The target is a sulfate transporter/antisigma-factor antagonist STAS protein from Spirochaetales.

Its sequence: MTKQQQTSINDLTINLEWKGSLSIEHARGLHQDLLEAFTKHQTIYLDLSNVTDMDSSIIQLICAAIKEAPTQKKAFHLTGTLQTLLQTKLKRYGFIMKETSIAEELEKQWSMQNQGSL

The starting antibody Fv: VH: EVQLQQSGPGLVKPSQTLSLTCAISGDSIGTGGGFLNWIRQSPSRGLEWLGRTLVFIFGLNDYAVSVKSRITINPDTSKNQFSLQLNSVTPEDTAVYYCARDNDYGISDDDVDGFDVWGQGTMVTVSS VL: QAVVTQPASVSGSPGQSITISCTGTSSDIFEYRAISWYQQHPGKAPKLIIYEDSKRPSGISYRFSGSKSGNTASLTISGLQAEDEANYYCSSMGFTISFGGGTKVTVL

Modelled complex:
């Protein structure tokens, strides 16, 4: 049982903390959490420090959020340090193009991808 | 045990829309995991990935840059099918079209990655 | 756009071993990238024979083996048989999917 956490920093800013092994079975709930966050806040942080694994559905969802933020004139940022096993998987399956240990660098690489929006 | 069966016309006139359907048996769309893909093959281009859809929850699709402006992939959970539409075709779109499934990556060490199930292929000729 | 390259053809006599190469761009990250291999006989759909560089799906003969070193992945077919005559494609996965140009294997 892994429930994702969120902490409202102030009325305009929220920190989402995702954790554990995230997959398609979590994707609907995480998608709704992102939509709600974009509805209620101007700045959204997504902390990936405690994510141990993710599948392509979760990667696609994060990329969609990155794309959505500028269309709503809002800020969405990845935060935290990526766990080593997650870094290895992202390299192995072609989701990063260079060594990437912090989420900010992951965000920069993923913002260049041509994905759909939320 | 999962099988993909394709259907659709083999002859399409230039400027029209190519439409193909892929039916899934032995698993349900949206509950089986992984991506449902369209791939085509021609003598001049070899195997060319066109795009994929992830389960219908999000409507999120990835398309190859070369066809992004013309392609649509639509799932239909009620029929356990997904489709390809490619607009404004030219003779350069003549190819054998395949649907294929890949499993999602890395949750289980025992999962087979890559395109492990393919449809039978549909030869599509774009000609007057 | 091809991320990987393959020779156009490779030939061998029955019983011999042959190796097909799949070479990526010059990049440190290529050695970590998972590579798949597909066999395709004329008129048939491609068939996955190797995934994650060296793993065989159920039902694939042990005569097919995969390896990767540095910027090159390799498919080796040992004990070459007439039915191995086919086209072989390597693939790298990611946000978009890339296939090599294919290698025609001829059994002499």
């Amino acid at each position: 049982m892994t429930k994702q956490q969120q902490t409202s920093i102030n009325d305009l800013t929220i920190n989402l903390e995702w954790k554990g092994s995230l997959s398609i079975e979590h994707a609907r709930g995480l998608h709704q959490d992102l939509l709600e966050a974009f509805t209620k806040h101007q700045t959204i942080y997504l902390d990936l420090s405690n994510v141990t694994d993710m599948d392509s559905s979760i990667i696609q969802l994060i990329c969609a959020a990155i794309k959505e933020a500028p269309t709503q004139k809002k800020a969405f940022h990845l935060t935290g340090t990526l766990q080593t096993l997650l870094q290895t998987k992202l390299k192995r399956y072609g989701f990063i193009m260079k060594e990437t240990s912090i989420a900010e660098e992951l965000e920069k690489q993923w913002s260049m991808q041509n994905q759909g929006s939320l | 045990e999962v099988q993909l069966q394709q259907s659709g016309p083999g002859l399409v006139k230039p400027s029209q829309t190519l439409s193909l359907t892929c039916a899934i048996s032995g698993d349900s769309i949206g509950t089986g995991g992984g991506f449902l893909n369209w791939i085509r093959q021609s003598p001049s281009r070899g195997l060319e990935w066109l795009g994929r859809t992830l389960v219908f929850i999000f409507g999120l699709n990835d398309y190859a840059v070369s066809v992004k402006s013309r392609i649509t992939i639509n799932p239909d959970t009620s029929k356990n099918q997904f489709s390809l539409q490619l607009n404004s075709v030219t003779p350069e779109d003549t190819a054998v079209y395949y649907c294929a499934r890949d499993n999602d990556y890395g949750i289980s060490d025992d999962d087979v990655d890559g395109f492990d199930v393919w449809g039978q292929g549909t030869m599509v000729t774009v000609s007057s | 756009q091809a991320v990987v390259t393959q020779p156009a053809s490779v030939s061998g006599s029955p019983g011999q071993s042959i190796t097909i190469s799949c070479t990526g761009t010059s990049s440190d990250i290529f050695e970590y990238r998972a590579i798949s291999w597909y066999q395709q006989h004329p008129g048939k759909a491609p068939k996955l024979i190797i995934y994650e560089d060296s793993k065989r799906p159920s039902g694939i003969s042990y005569r097919f083996s995969g390896s990767k070193s540095g910027n090159t992945a390799s498919l080796t077919i040992s004990g070459l048989q007439a039915e191995d005559e086919a086209n072989y494609y390597c693939s790298s996965m990611g946000f978009t999917i890339s296939f090599g140009g294919g290698t025609k294997v001829t059994v002499l």

Every structure and outcome here comes from computation, and none from measurement.

Round one is H:Leu54Phe, with H: and L: marking the antibody's heavy and light chains, target residues unprefixed, and each chain numbered sequentially. This CDR-H2 leucine rests against Ile24 and Ser57. Computed binding goes up, and the variant becomes the template, the best design so far, on which further mutations are made. The phenylalanine keeps Ser57 and trades Ile24 for Gln60, while H:Phe35 also reaches Gln60 and H:Phe58 reaches Leu61. The broader ring probably seats the heavy chain better against this helix.

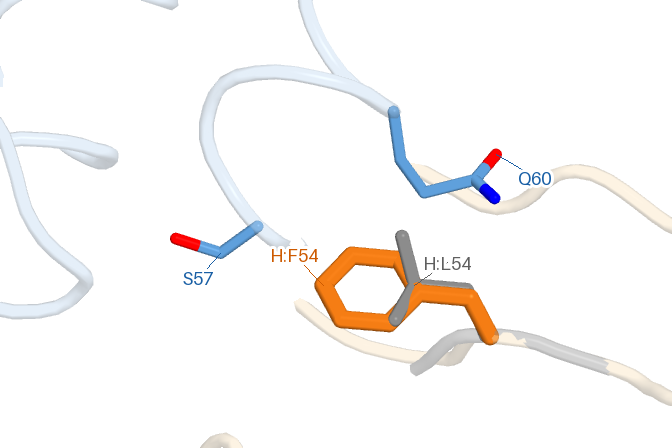
H:Leu54Phe beside Ser57 and Gln60, with the old side chain gray, the new one orange and target residues blue. Here and below, any dashes link polar atoms that lie close in one sampled model; the description keeps to bonds found in a majority of the models.

Round two is H:Phe56Met + H:Tyr105Asp. The CDR-H2 phenylalanine touches Ile24 and Ala27, and the CDR-H3 tyrosine lies against Ser56, their backbones hydrogen-bonded. The pair is predicted to impair binding, so the template stays. Methionine keeps Ile24 and makes a backbone hydrogen bond to Arg28, but aspartate only grazes Asp55. Bringing two acids together may be unfavorable, although either mutation could be responsible.

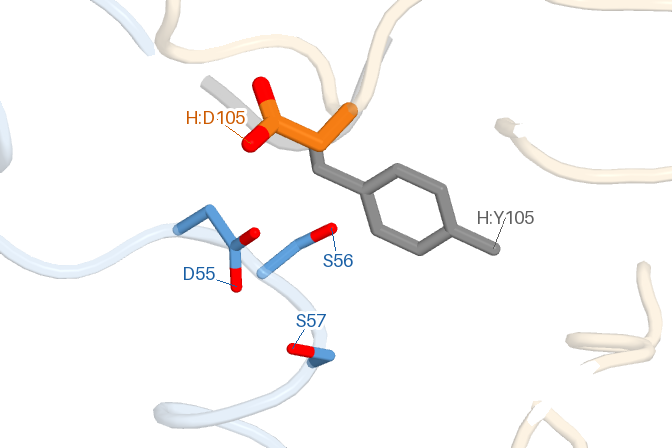
H:Tyr105Asp with Asp55, Ser56 and Ser57.

Next comes H:Tyr105Trp + L:Asp53Asn, changing the same tyrosine at Ser56 and a CDR-L2 aspartate that forms a salt bridge with Arg92. The result is a large predicted loss. The variant cannot be placed reliably on the target, so its contacts are unknown. Tryptophan might be too bulky, and asparagine lacks the charge for a salt bridge, but we cannot separate the two effects.

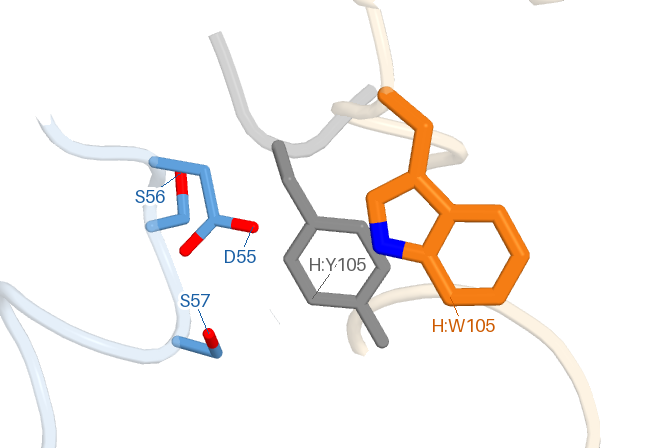
H:Tyr105Trp laid onto the template's pose, near Asp55, Ser56 and Ser57.

In round four, H:Leu60Met replaces a CDR-H2 leucine that touches Gln60 and Cys63. The modelled interaction gets stronger, and the mutation joins the template. Methionine keeps both partners and adds Ala64, Gln115 and Gly116, while nearby H:Phe58 also gains Ala64. A longer, unbranched side chain seems able to span the gap between the helix and the target's C-terminal strand.

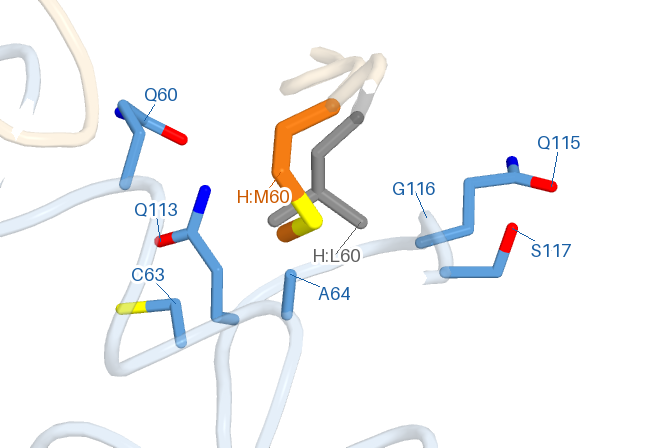
H:Leu60Met among Gln60, Cys63, Ala64, Gln115 and Gly116.

Round five combines H:Phe35Tyr + H:Tyr105Val. The CDR-H1 phenylalanine sits against Ser56 and Gln60, and the tyrosine's backbone hydrogen-bonds to Ser56. Together the mutations are predicted to improve binding, and both enter the template. H:Tyr35 keeps the ring's contacts and adds a hydrogen bond to Gln60. H:Val105 retains a backbone bond to Ser56 and nestles against Ser56 and Ser57. A hydroxyl plausibly suits the glutamine's amide, and a compact valine the small serines, though the credit belongs to the pair.

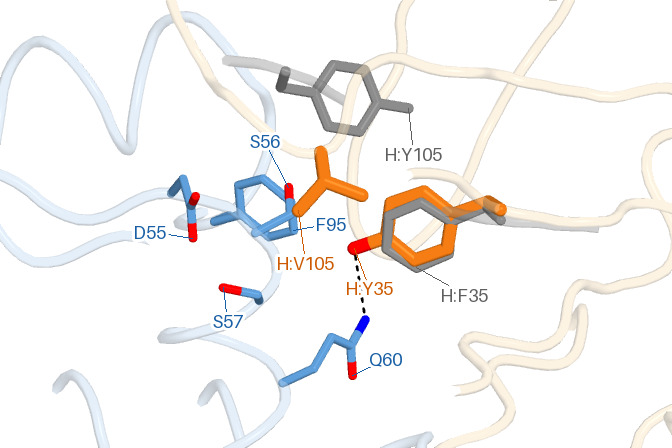
H:Phe35Tyr + H:Tyr105Val with Asp55, Ser56, Ser57 and Gln60.

Now consider H:Phe58Ile. This CDR-H2 ring touches His31, Gln60, Leu61, Ala64 and Leu118. Computed binding goes down sharply, and the template keeps its phenylalanine. Isoleucine merely brushes Ser117, and the neighbors suffer too: H:Phe54 loses Gln60, and H:Met60 loses Cys63 and Ala64. The ring appears to anchor the whole loop in a way that a smaller aliphatic group cannot.

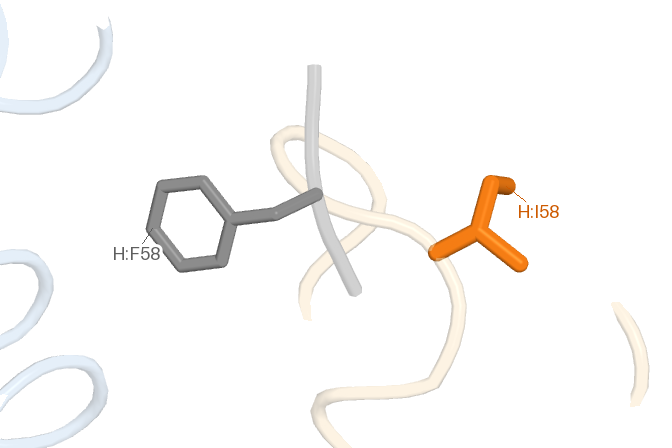
H:Phe58Ile, with the old binder laid onto the new pose and no target residue close enough to draw.

Round seven moves to the light chain with L:Arg33Met + L:Met93Ser. The CDR-L1 arginine hydrogen-bonds to the backbones of Lys91 and Ile96 and touches Gly94; the CDR-L3 methionine only skims Tyr93 and Gly94. Computed binding is about the same, so neither is kept. L:Met33 meets Met97, L:Ser93 meets Tyr93, and L:Gly94 gains a backbone bond with Tyr93. These contacts may offset the lost arginine bonds.

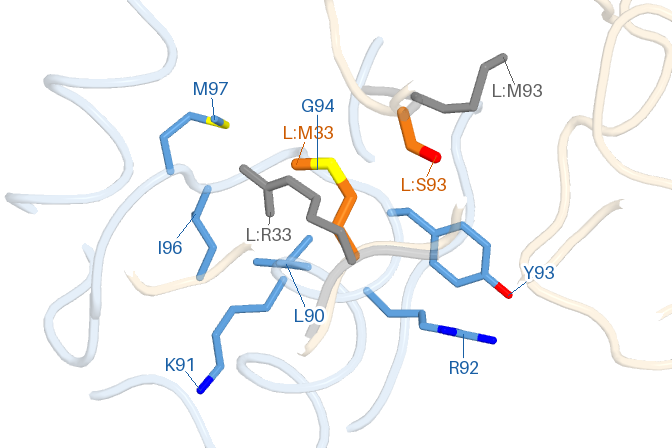
L:Arg33Met + L:Met93Ser near Lys91, Tyr93, Gly94, Ile96 and Met97.

Round eight is L:Ala34Leu. This CDR-L1 alanine fits against Arg92 and Tyr93 and shares a backbone hydrogen bond with Arg92. The mutation is expected to hurt, and it is dropped. Leucine still touches both residues, but the backbone bond is gone, and a new salt bridge from L:Glu31 to Lys91 does not make up for the changes. The extra bulk probably holds the two backbones apart.

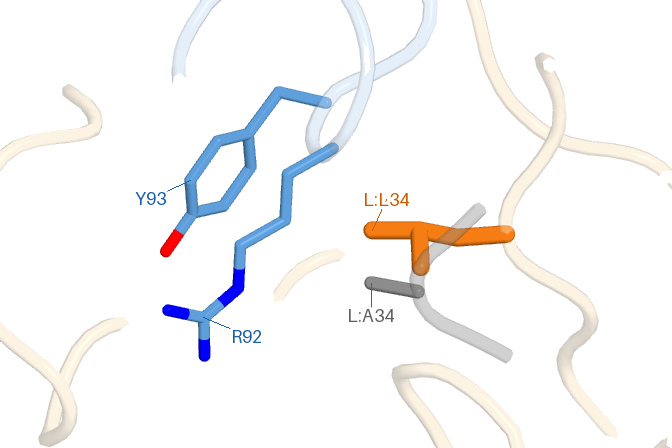
L:Ala34Leu against Arg92 and Tyr93.

Round nine takes L:Arg33Met alone, again replacing the arginine that bonds to Lys91 and Ile96. The modelled interaction is essentially unchanged, and the template stands. Methionine makes only glancing contact with Lys91, Arg92 and Gly94, while L:Gly94 again finds the backbone of Tyr93. The arginine's hydrogen bonds look dispensable, perhaps because the light chain can make others nearby.

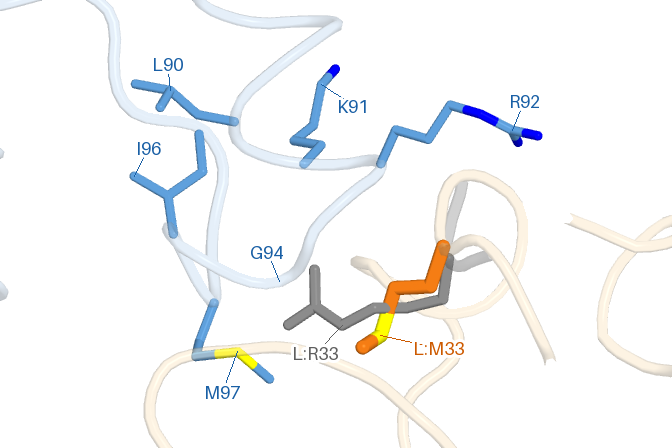
L:Arg33Met with Lys91, Arg92, Gly94 and Ile96.

Round ten pairs H:Phe56Tyr + L:Ala34Leu. In this template the phenylalanine touches Ile24 and Arg28, and the alanine has its backbone bond with Arg92. The modelled interaction gets much weaker. Tyrosine contacts Ile24 and Ala27, leucine again forfeits the backbone bond, and H:Val105 slips off both serines. Since the leucine alone costs less, the added hydroxyl probably carries its own penalty, at least in this combination.

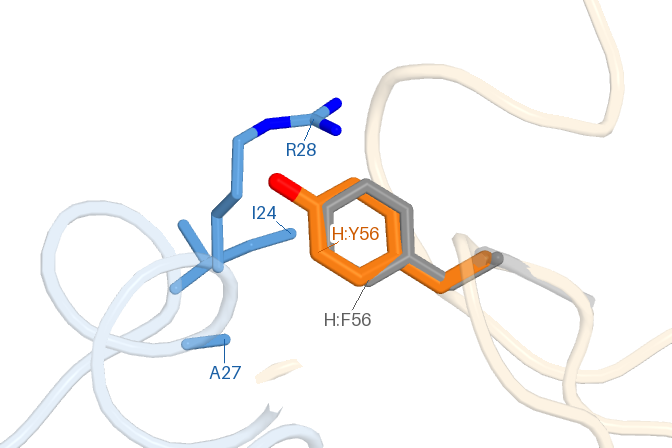
H:Phe56Tyr beside Ile24, Ala27 and Arg28.

With H:Phe58Val we return to the ring lying among His31, Gln60, Leu61, Ala64 and Leu118. The predicted loss is large. Of those partners valine keeps only Leu118, and H:Met60 again comes away from Cys63 and Ala64. Like isoleucine, valine branches close to the backbone, and it probably lacks the reach and flat surface to fill this site.

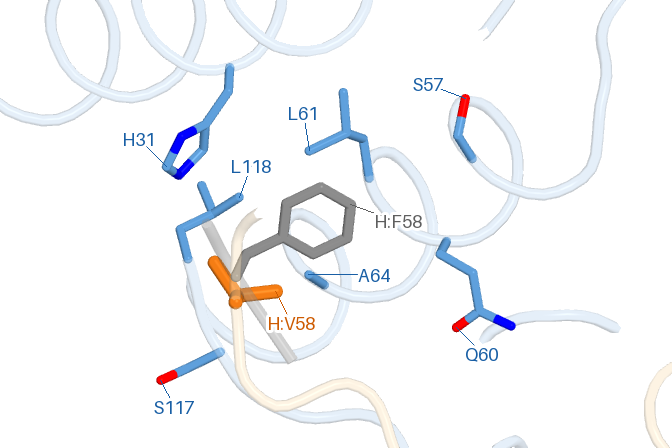
H:Phe58Val with His31, Gln60, Leu61, Ala64 and Leu118.

Round twelve, H:Phe56Tyr + H:Phe58Val, changes both the ring on Ile24 and Arg28 and the ring by His31 and Leu61. Computed binding falls steeply. Tyrosine preserves its predecessor's contacts, but valine scarcely reaches Ser117, and H:Ile57 between them loses Arg28 and His31. Valine alone already gives a large predicted loss, so we learn little about the tyrosine.

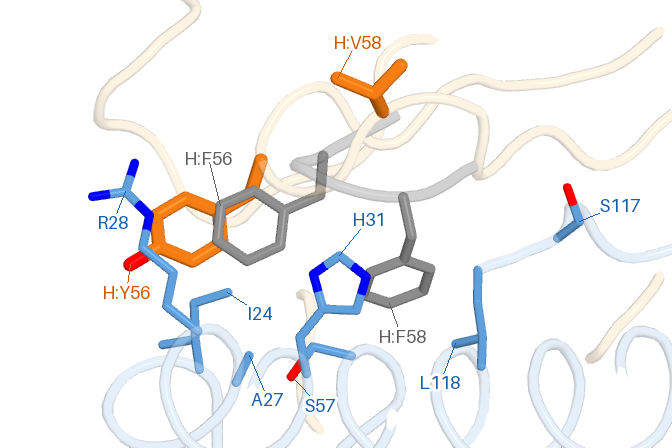
H:Phe56Tyr + H:Phe58Val near Ile24, Arg28, His31 and Ser117.

Next is H:Phe58Leu + L:Tyr32His, involving that same ring by His31 and Leu61 and a CDR-L1 tyrosine resting on Lys91. The pair is predicted to impair binding severely. Histidine keeps Lys91, while leucine holds His31, Leu61 and Leu118 but misses Gln60 and Ala64. Given the other replacements of H:Phe58, the missing ring is the likelier cause, although histidine may contribute.

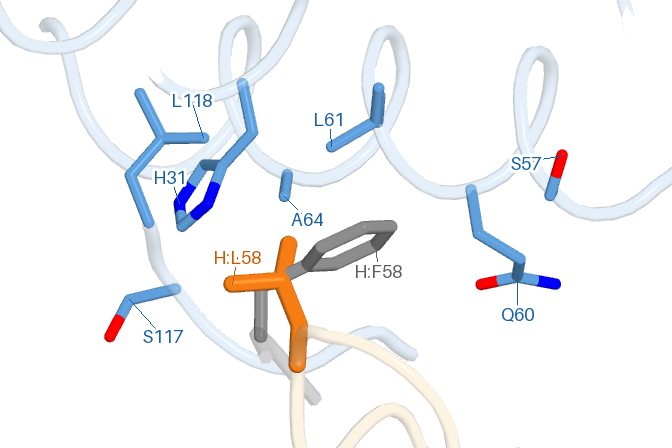
H:Phe58Leu among His31, Gln60, Leu61, Ala64 and Leu118.

Round fourteen is H:Ile57Leu, at a CDR-H2 residue that leans on Arg28 and His31. The swap is expected to hurt badly, and the template stays as it is. Leucine retains only His31. Elsewhere H:Tyr35 loses its packing against Gln60, H:Gly59 its backbone bond with Ser117, and H:Met60 its contact with Cys63. These side chains are isomers, so the position of the branch presumably matters to how the loop sits.

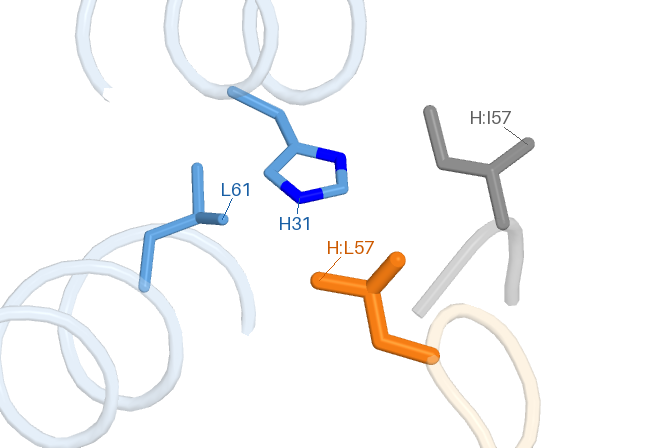
H:Ile57Leu with His31 and Leu61.

In round fifteen, H:Asp113Tyr replaces a CDR-H3 aspartate lying against Tyr93. Computed binding hardly moves, and the mutation is not carried forward. Tyrosine keeps that contact and adds a hydrogen bond to the backbone of Tyr93. Meanwhile H:Asp104 gains a bond to Ser56 but approaches the like-charged Asp55, so gains and costs may cancel.

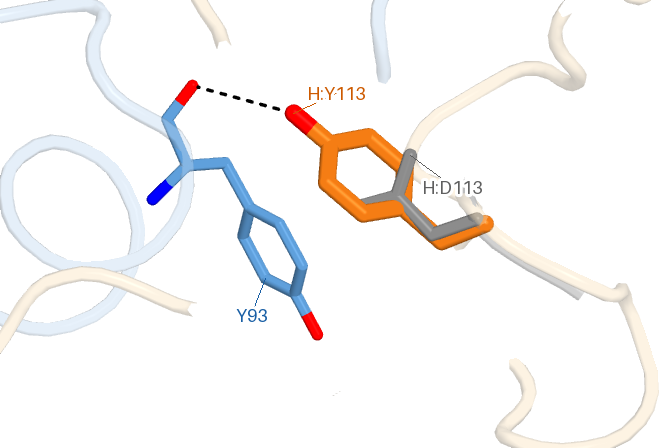
H:Asp113Tyr beside Tyr93.

Round sixteen is H:Ile107Ser + L:Arg33Met. The CDR-H3 isoleucine touches Asp55, Lys89 and Tyr93, with a backbone bond to Lys89, and the arginine bonds to Lys91 and Ile96. Predicted binding stays roughly level, leaving the template in place. Serine makes faint contact with Asp55, and methionine meets Met97. The contacts do not readily explain why giving up so much costs so little.

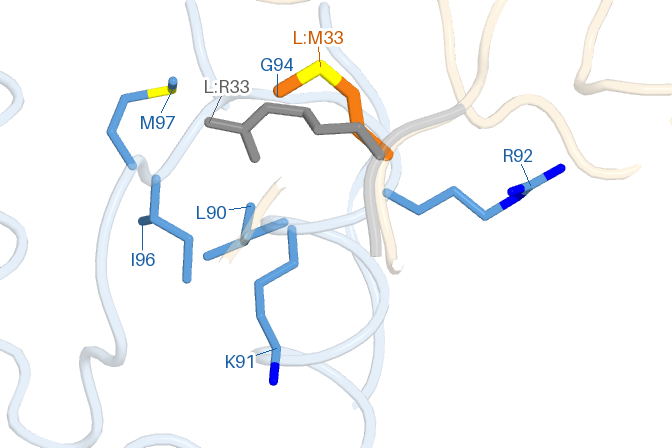
L:Arg33Met near Lys91, Gly94, Ile96 and Met97.

Round seventeen is L:Phe95Val. This CDR-L3 ring sits among the target's Ile59, Cys63, Phe95 and Trp110, and its backbone hydrogen-bonds with Gly94. The modelled interaction becomes far weaker. Valine touches only the target's Phe95, and the backbone bond disappears. It is probably too short to fill this hydrophobic pocket.

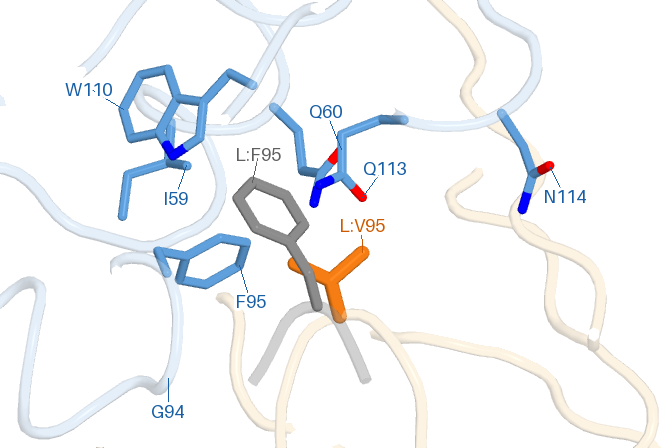
L:Phe95Val with the target's Ile59, Gly94, Phe95 and Trp110.

The best design overall is therefore the template from round five, H:Phe35Tyr + H:Leu54Phe + H:Leu60Met + H:Tyr105Val. It shows a large predicted gain over the start, and its interface is modelled with confidence.

Its sequence: VH: EVQLQQSGPGLVKPSQTLSLTCAISGDSIGTGGGYLNWIRQSPSRGLEWLGRTFVFIFGMNDYAVSVKSRITINPDTSKNQFSLQLNSVTPEDTAVYYCARDNDVGISDDDVDGFDVWGQGTMVTVSS VL: QAVVTQPASVSGSPGQSITISCTGTSSDIFEYRAISWYQQHPGKAPKLIIYEDSKRPSGISYRFSGSKSGNTASLTISGLQAEDEANYYCSSMGFTISFGGGTKVTVL

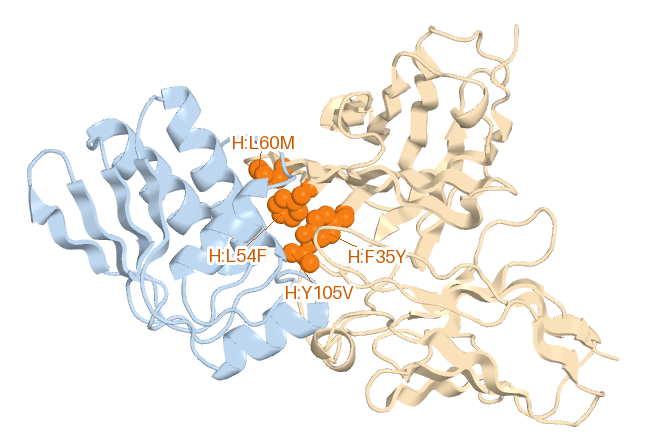
The final complex, with the target pale blue, the binder pale orange and the side chains that differ from the start as orange spheres.

So what does this target want? The predictions favor two aromatic anchors: H:Phe58 among His31, Leu61 and Ala64, and L:Phe95 in the pocket lined by Ile59, Cys63 and Trp110. They also favor close coverage of the helix from Ser56 to Ala64, with a ring at H:54, a long flexible methionine at H:60, and tyrosine at H:35 paired with compact valine at H:105. Shape matters at H:57, where isoleucine is preferred to leucine, and a small residue at L:34 appears to let the backbone bond with Arg92. By contrast, L:33, L:93, H:107 and H:113 tolerate the replacements tried.

The predictions argue against exchanging either anchor for a smaller aliphatic side chain, or adding bulk at L:34. More tentatively, because these mutations come only in pairs, they favor keeping H:Phe56 and the salt bridge from L:Asp53 to Arg92, and avoiding aspartate or tryptophan at H:105.